# Refining an antibody Fv against an OmpR/PhoB-type domain

The target is an OmpR/PhoB-type domain-containing protein from Pseudomonadota.

Target sequence (residues unprefixed): MGLNPQQLLAFGRFRLDTSRGLLYRDGAPVTLGSRARVLLVLLVERAGEVLSHRELERAVWPRAVDGSNLRAQVIRLRRALDDGEEGRRYIANVARRGYSFVGEVERVSMG

Starting Fv (heavy chain H: and light chain L:, each numbered sequentially): VH: QVQLQQSGADLVRPGASVKLSCTASGFTVKDHFIHWVKQRPEQGLEWIGRIYTFSGSIKYAPKFQDKATLTADTSSNTAYLQLSSLTSEDTAVYYCGRGILLSSWGQGTTLTVSS VL: DIVMTQSQKLMSTSVGDRVSITCKASQIVDELLAWYQQKPGQSPKPLIYLASTRHTGVPDRFTGSGSGTDFTLTINNVQSDDLADYFCLQNSQNPYTFGAGTKLELK

Predicted complex (target, then binder):
């Protein structure tokens, strides 16, 4: 039986506590709305996978809603992650298919 | 410093198997995609597959599905490419690479299959 | 399989020139395209990923452009150190596939 105590997912300057949806940049908290938080956790937990628009929409909006705002949530995430700055990219758009988190993710211990 | 150190050149007979190694320094093999790529002068670069040990996910190009086996040993921080039933078509340079976007490459291992 | 076509197998240039190397995908690969440089006896070196983002340490004179199926690597102010083979890679679909390469040499 393995206990896997709290771990942070690390990518670049960021640390993500997936259980709480809390994001840190260089140790300082980064504010995310509830929709963006759900989206980020799913993308980072499945880094390297292309997650479909439908799958992402169902996770962020579990009840069917008029007009998806998935692109808007991705834009907010990219801004929070400084995506594209200093040659670092995190979220790739895969047209007709979805999005993929392309940052290199490591697991680190909280202590 | 991220580095991938590959095993040295190998000369093997047709019909044999060989296991090529790729040892990581500066990062943990388990946490990253490790790819393998074959290069021949006339056929160029061919992606063999990749292993992501953290999730247990292994993907192969269909052409290599019955030829190649990807493994990793987390205790030695080493990824392996095993090639079976070797023929002259397997004579090539083999590279390992790191990352979802294949951002770091080892120095390559030359494999020669000769009778 | 997605076929990546680099129609220029060999390009001759002079130091200081501007060179454009093209890569065309047989299917849409979106921005999931990378460029690599390879010199004789060396492993490929990453230049560009996600079609247009320079890898860390890559000089500004290398630029990537394009989306969907048509992609271009542009080298401004070519230096002698830039003489190499250049390959594109798509990682949009399994199997990942490379272009056949474009060799850049001095006139």
């Amino acid at each position: 039986m393995g206990l896997n105590p709290q771990q942070l997912l690390a990518f670049g300057r960021f640390r993500l506590d997936t259980s709480r949806g809390l994001l840190y940049r260089d140790g300082a908290p980064v504010t995310l709305g509830s929709r963006a938080r759900v989206l980020l956790v799913l993308l980072v937990e499945r880094a390297g996978e292309v997650l479909s628009h439908r799958e992402l929409e169902r996770a962020v909006w579990p009840r069917a809603v008029d007009g998806s705002n998935l692109r808007a949530q991705v834009i907010r995430l990219r801004r929070a992650l400084d995506d594209g700055e200093e040659g670092r990219r995190y979220i790739a758009n895969v047209a007709r298919r979805g999005y993929s988190f392309v940052g290199e993710v490591e697991r680190v211990s909280m202590g | 410093q991220v580095q991938l150190q590959q095993s040295g050149a190998d000369l093997v007979r047709p019909g044999a198997s060989v296991k090529l190694s790729c040892t990581a320094s500066g990062f943990t093999v388990k946490d990253h995609f490790i790819h393998w790529v074959k290069q021949r002068p006339e056929q160029g670069l061919e992606w063999i597959g990749r292993i992501y040990t953290f999730s247990g996910s292994i993907k192969y190009a269909p052409k290599f599905q019955d030829k190649a086996t990807l493994t990793a040993d987390t205790s030695s921080n080493t990824a392996y490419l095993q090639l079976s039933s070797l023929t002259s078509e397997d004579t090539a340079v083999y590279y390992c690479g790191r990352g979802i976007l294949l951002s770091s490459w080892g120095q390559g291992t030359t494999l020669t299959v000769s009778s | 399989d997605i076929v990546m076509t680099q129609s220029q197998k060999l390009m001759s240039t002079s130091v200081g020139d501007r060179v454009s190397i093209t890569c065309k995908a047989s299917q849409i690969v979106d921005e999931l395209l990378a460029w690599y440089q390879q010199k004789p006896g060396q492993s490929p070196k990453p230049l560009i990923y996600l079609a247009s983002t320079r890898h860390t340490g890559v000089p500004d004179r290398f630029t990537g452009s394009g989306s969907g199926t048509d992609f271009t690597l542009t080298i401004n102010n070519v230096q002698s150190d830039d003489l190499a083979d250049y390959f594109c890679l798509q990682n949009s679909q399994n199997p990942y596939t490379f272009g056949a390469g474009t060799k850049l040499e001095l006139k």

All structures and mutational effects here are inferred from computer predictions, not measured.

## The light chain at V94 and R97

Step 1 introduces H:R98N/L:L32V/L:S92R. In the starting design, H:R98 grazes target E104, L:L32 rests on V94, and L:S92 hydrogen-bonds to R97. Were the binder to take on these mutations, the predicted result would be a large loss of binding. The variant has no reliable placement on the target, and no single mutation can be blamed. The starting design remains the incumbent, the best so far.

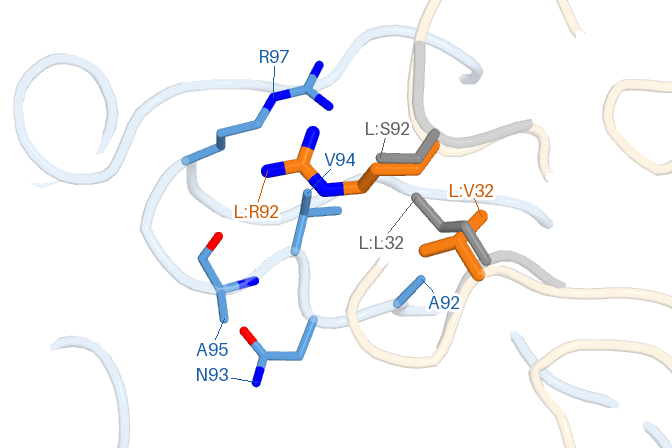
L:S92R/L:L32V overlaid on the earlier pose near target V94 and R97, with old side chains gray, new ones orange and target residues blue. Here and below, any dashes link polar atoms that lie close in one sampled model; only those that persist from model to model count as bonds in the text.

Step 2 introduces H:F54Y/L:S92L/L:Q93E. H:F54 lies against target R107, L:S92 hydrogen-bonds to R97, and L:Q93 only brushes R97. The combination leaves the Fv a stronger predicted binder and becomes the incumbent. H:Y54 keeps the ring contact and adds a hydrogen bond to R107. L:L92 gives up the serine's hydrogen bonds, but L:E93 forms a salt bridge with R97. Better pairing with these arginines probably helps, although the contributions cannot be separated.

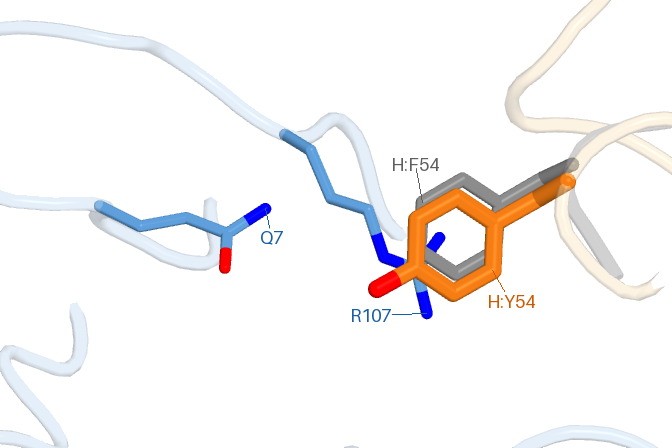
H:F54Y beside target Q7 and R107.

## CDR-H3 beside E104

Step 3 introduces H:G99R, replacing a glycine in marginal contact with target E104. The prediction marks it as strongly affinity-reducing, and the incumbent stands. Arginine might seem a natural partner for glutamate, yet no dependable bound arrangement emerges. The loop may lack room for so long a side chain.

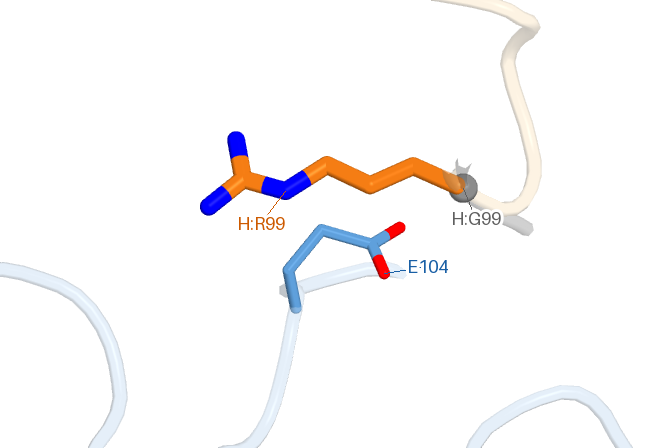
H:G99R overlaid on the earlier pose near target E104.

Step 4 tries H:G99I at the same glycine beside E104. With this mutation in the binder, predicted affinity falls sharply, so glycine stays. The complex is again uncertain. Since charged and hydrophobic replacements both fail, the position probably depends on glycine's small size or backbone freedom.

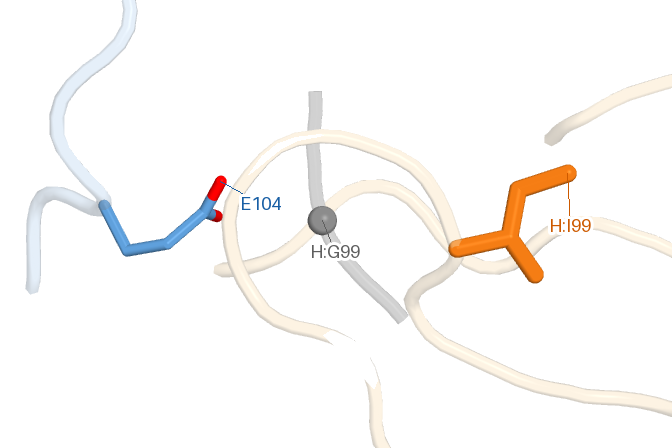
H:G99I overlaid on the earlier pose near target E104.

## The contacts at R107, A95 and R89

Step 5 introduces H:D31I in CDR-H1. The aspartate lies against target E106 and R107, forming a salt bridge with R107 and a hydrogen bond to its backbone. Were the binder to adopt isoleucine, a large loss of binding would be expected, so it is discarded. No trustworthy contacts can be read from the variant. Isoleucine's side chain cannot form polar bonds, and its branching near the backbone may fit poorly here.

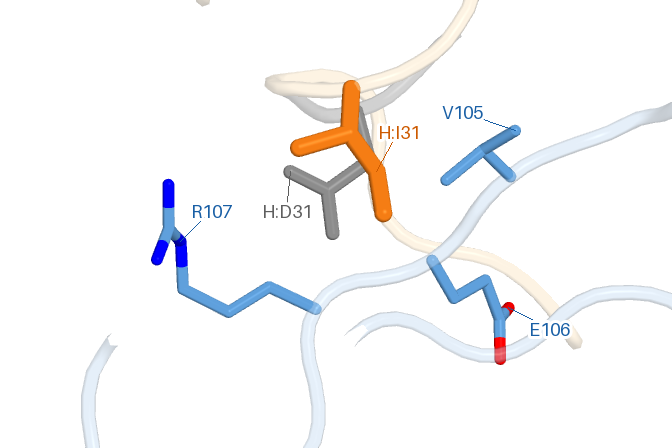
H:D31I beside target V105, E106 and R107.

Step 6 introduces L:D30L in CDR-L1, where aspartate rests against target V94 and A95. The mutation leaves the Fv a much weaker predicted binder, and the incumbent is kept. The binding geometry is unresolved. Although both target side chains are nonpolar, the site may prefer a small polar residue next to the target's backbone.

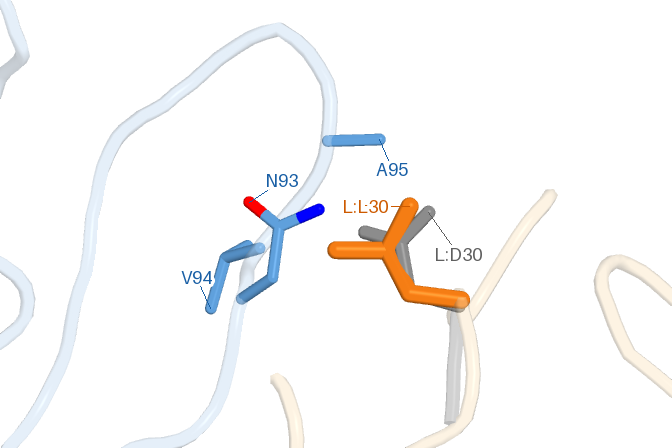
L:D30L overlaid on the earlier pose near target N93, V94 and A95.

Step 7 introduces H:Y54E in CDR-H2, replacing the tyrosine that lies against target R107 and hydrogen-bonds to it. The computed verdict is strongly affinity-reducing, and tyrosine stays. Glutamate still touches R107 and even forms a salt bridge, so the contacts alone do not explain the loss. A broad aromatic face may suit this arginine better than a charge that is costly to remove from water.

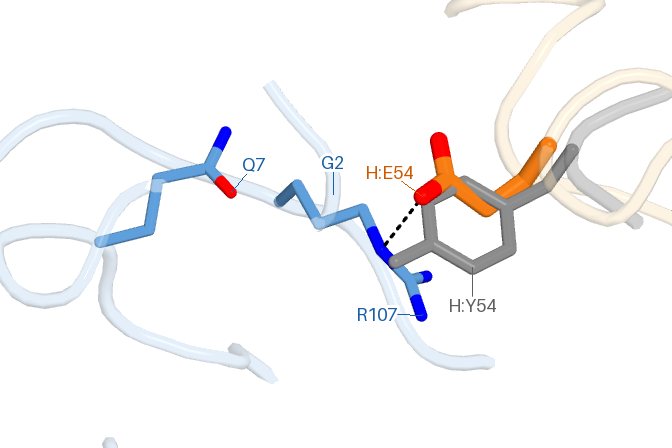
H:Y54E beside target G2, Q7 and R107.

Step 8 introduces L:L50G in CDR-L2, where leucine leans on target R89. When glycine goes in, modelled affinity falls steeply, and the mutation is dropped. The Fv finds no convincing position on the target. Removing the side chain probably withdraws support from R89 and may loosen the loop.

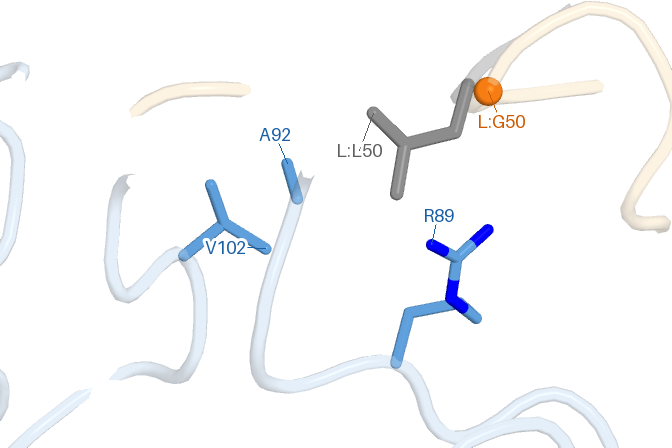
L:L50G overlaid on the earlier pose near target R89, A92 and V102.

Step 9 tries L:L50D at the same contact with R89. Were the binder to take it on, the predicted result would be a large loss of binding, so leucine remains. The bound structure is again unreliable. Together with glycine, this suggests that leucine's nonpolar bulk matters and that a complementary charge cannot replace it.

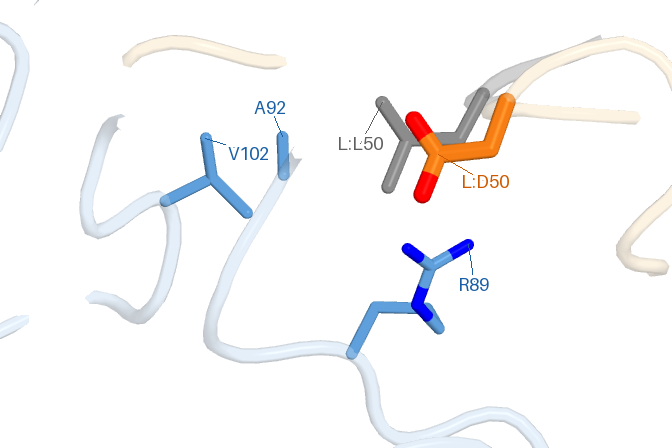
L:L50D overlaid on the earlier pose near target R89, A92 and V102.

## The base of CDR-H3 and the light-chain surface

Step 10 introduces H:S103D at a serine with no consistent target contact. The mutation leaves the Fv a stronger predicted binder and joins the incumbent. The new aspartate sits near target E104, a like charge that should repel it, so the contacts do not explain the gain. An indirect effect on loop shape is possible.

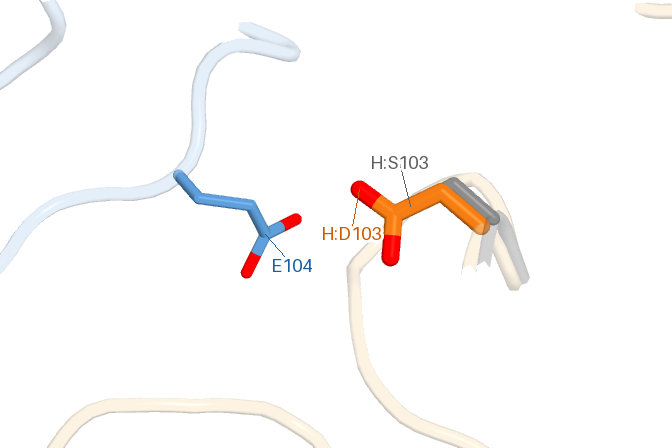
H:S103D beside target E104.

Step 11 introduces L:Y49W/L:T53S/L:L92I. Framework residue L:Y49 hydrogen-bonds to the backbone of target G87 and rests on R89, L:T53 touches both, and L:L92 now meets V94. The set is predicted to be affinity-reducing and is not kept. L:W49 retains the bond to G87 but loses its packing with R89. L:S53 loses G87 while adding a hydrogen bond to R89. L:I92 still meets V94, which also gains contact with L:L32. Poorer packing around G87 and R89 may outweigh the additions, but no mutation is tested alone.

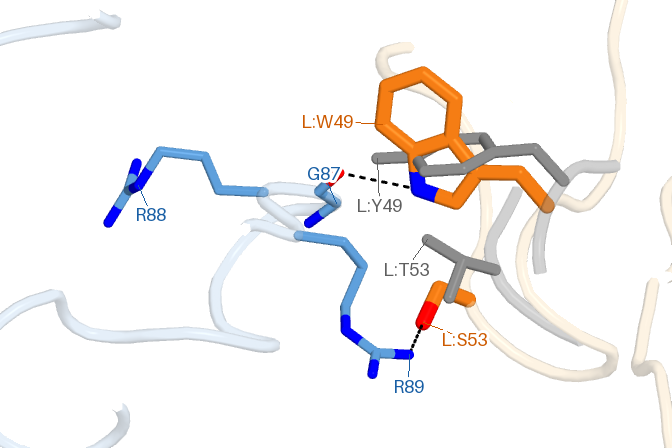
L:Y49W/L:T53S beside target G87, R88 and R89.

Step 12 introduces L:D30S. In this incumbent, the aspartate touches target V94 and A95 and hydrogen-bonds to the A95 backbone. When serine goes in, predicted affinity rises, and the variant becomes the incumbent. Serine keeps the hydrogen bond while shedding the packing. Considered alongside leucine's failure, this suggests that a compact hydrogen-bonding group matters more here than nonpolar contact.

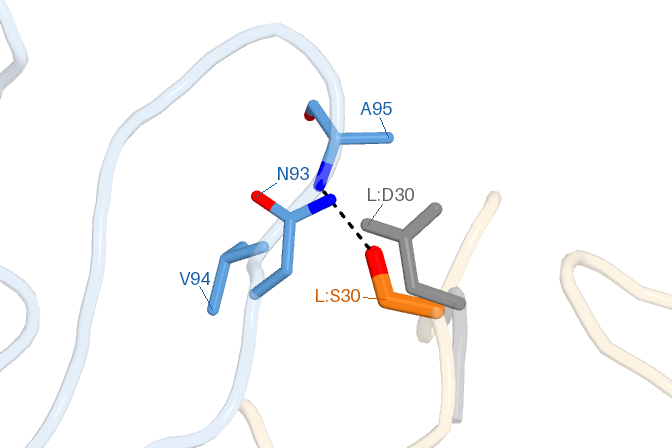
L:D30S beside target N93, V94 and A95.

Step 13 introduces L:Y96R in CDR-L3, where tyrosine makes no lasting contact with the target. Were the binder to adopt arginine, the expected result would be improved binding, and the mutation is carried forward. Arginine makes no lasting contact either, so direct interactions leave the gain unexplained.

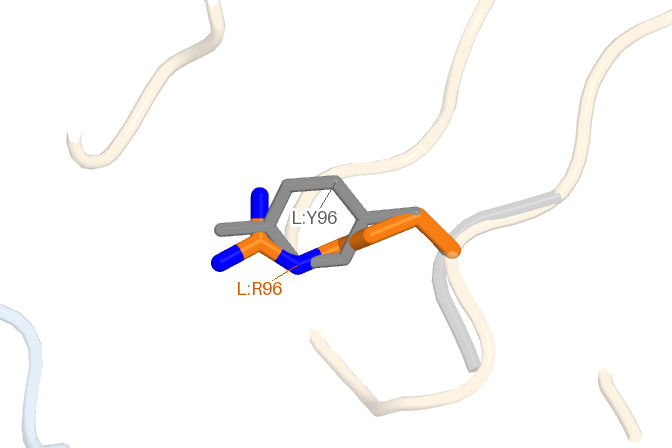
L:Y96R, with no target residue close enough to be drawn.

## The heavy chain along V102 to R107

Step 14 introduces H:I100L/H:D103G/L:L50I. H:I100 nestles against target A47, G48 and V102, and its backbone hydrogen-bonds to E104. H:D103 lies near E104, and L:L50 supports R89. The combination leaves the Fv a far weaker predicted binder, and the incumbent stands. No credible complex emerges. Exchanging leucine and isoleucine moves a branch point, which could spoil a close fit, while glycine could loosen CDR-H3. Any of these may be responsible.

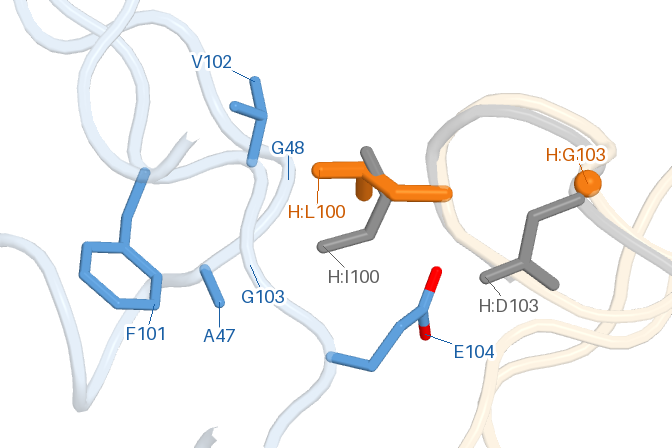
H:I100L/H:D103G beside target A47, G48, V102 and E104.

Step 15 introduces H:D31Y. The aspartate still touches target E106 and R107 and bonds to the R107 backbone, but it now lacks its salt bridge and sits near the like charge of E106. The mutation is predicted to be roughly affinity-neutral, so the incumbent is retained. Tyrosine keeps only the packing against R107. Aromatic contact and relief from repulsion may offset the lost interactions. Isoleucine, which failed in an earlier background, offers no such ring.

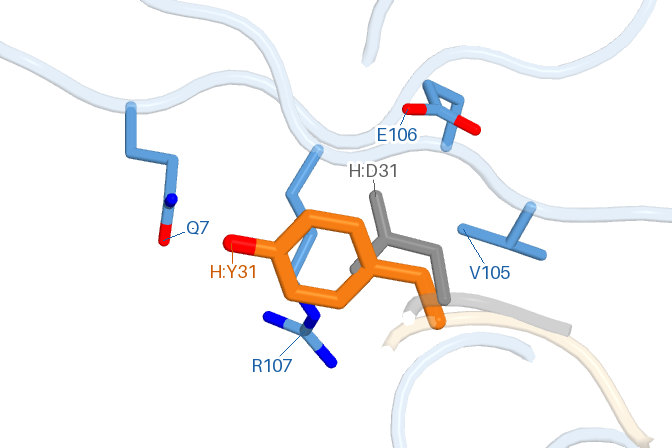
H:D31Y beside target Q7, V105, E106 and R107.

## The whole interface

The best design carries H:F54Y/H:S103D/L:D30S/L:S92L/L:Q93E/L:Y96R. It is predicted to bind far better than the starting Fv, with a confidently modelled interface.

Final sequence: VH: QVQLQQSGADLVRPGASVKLSCTASGFTVKDHFIHWVKQRPEQGLEWIGRIYTYSGSIKYAPKFQDKATLTADTSSNTAYLQLSSLTSEDTAVYYCGRGILLDSWGQGTTLTVSS VL: DIVMTQSQKLMSTSVGDRVSITCKASQIVSELLAWYQQKPGQSPKPLIYLASTRHTGVPDRFTGSGSGTDFTLTINNVQSDDLADYFCLQNLENPRTFGAGTKLELK

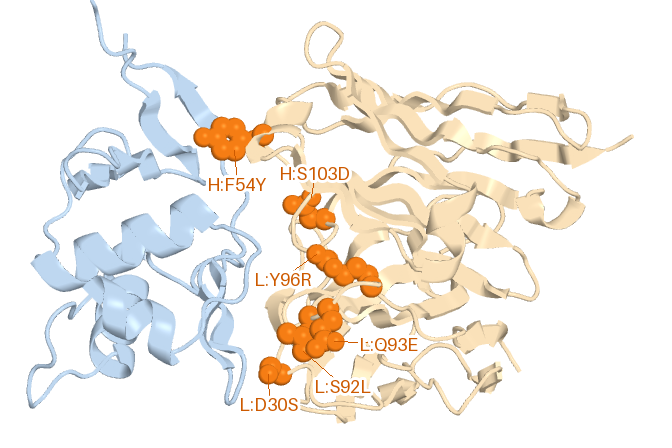
The final complex, with the target pale blue, the binder pale orange and side chains that differ from the start as orange spheres.

On the heavy chain, the predictions favor hydrophobic H:I100 and H:L101 against the target patch around V102, with glycine preserved at H:99. The favored design also hydrogen-bonds to E104 and E106 through H:H32 and sets an aromatic ring, H:Y54, against R107. Nearby, H:31 accepts aspartate or tyrosine.

On the light chain, they favor surrounding target R89 with the packing of L:Y49, L:L50 and L:T53 and a salt bridge from L:E31. Small, polar L:S30 suits the A95 backbone. Leucine at L:92 meets V94 and glutamate at L:93 pairs with R97, although neither is tested alone. H:D103 and L:R96 are favored for reasons the contacts do not reveal.

The predictions argue against bulk at H:99, isoleucine at H:31 and leucine at L:30. They also disfavor trading the packing residues at H:54 or L:50 for acids, even though each faces an arginine.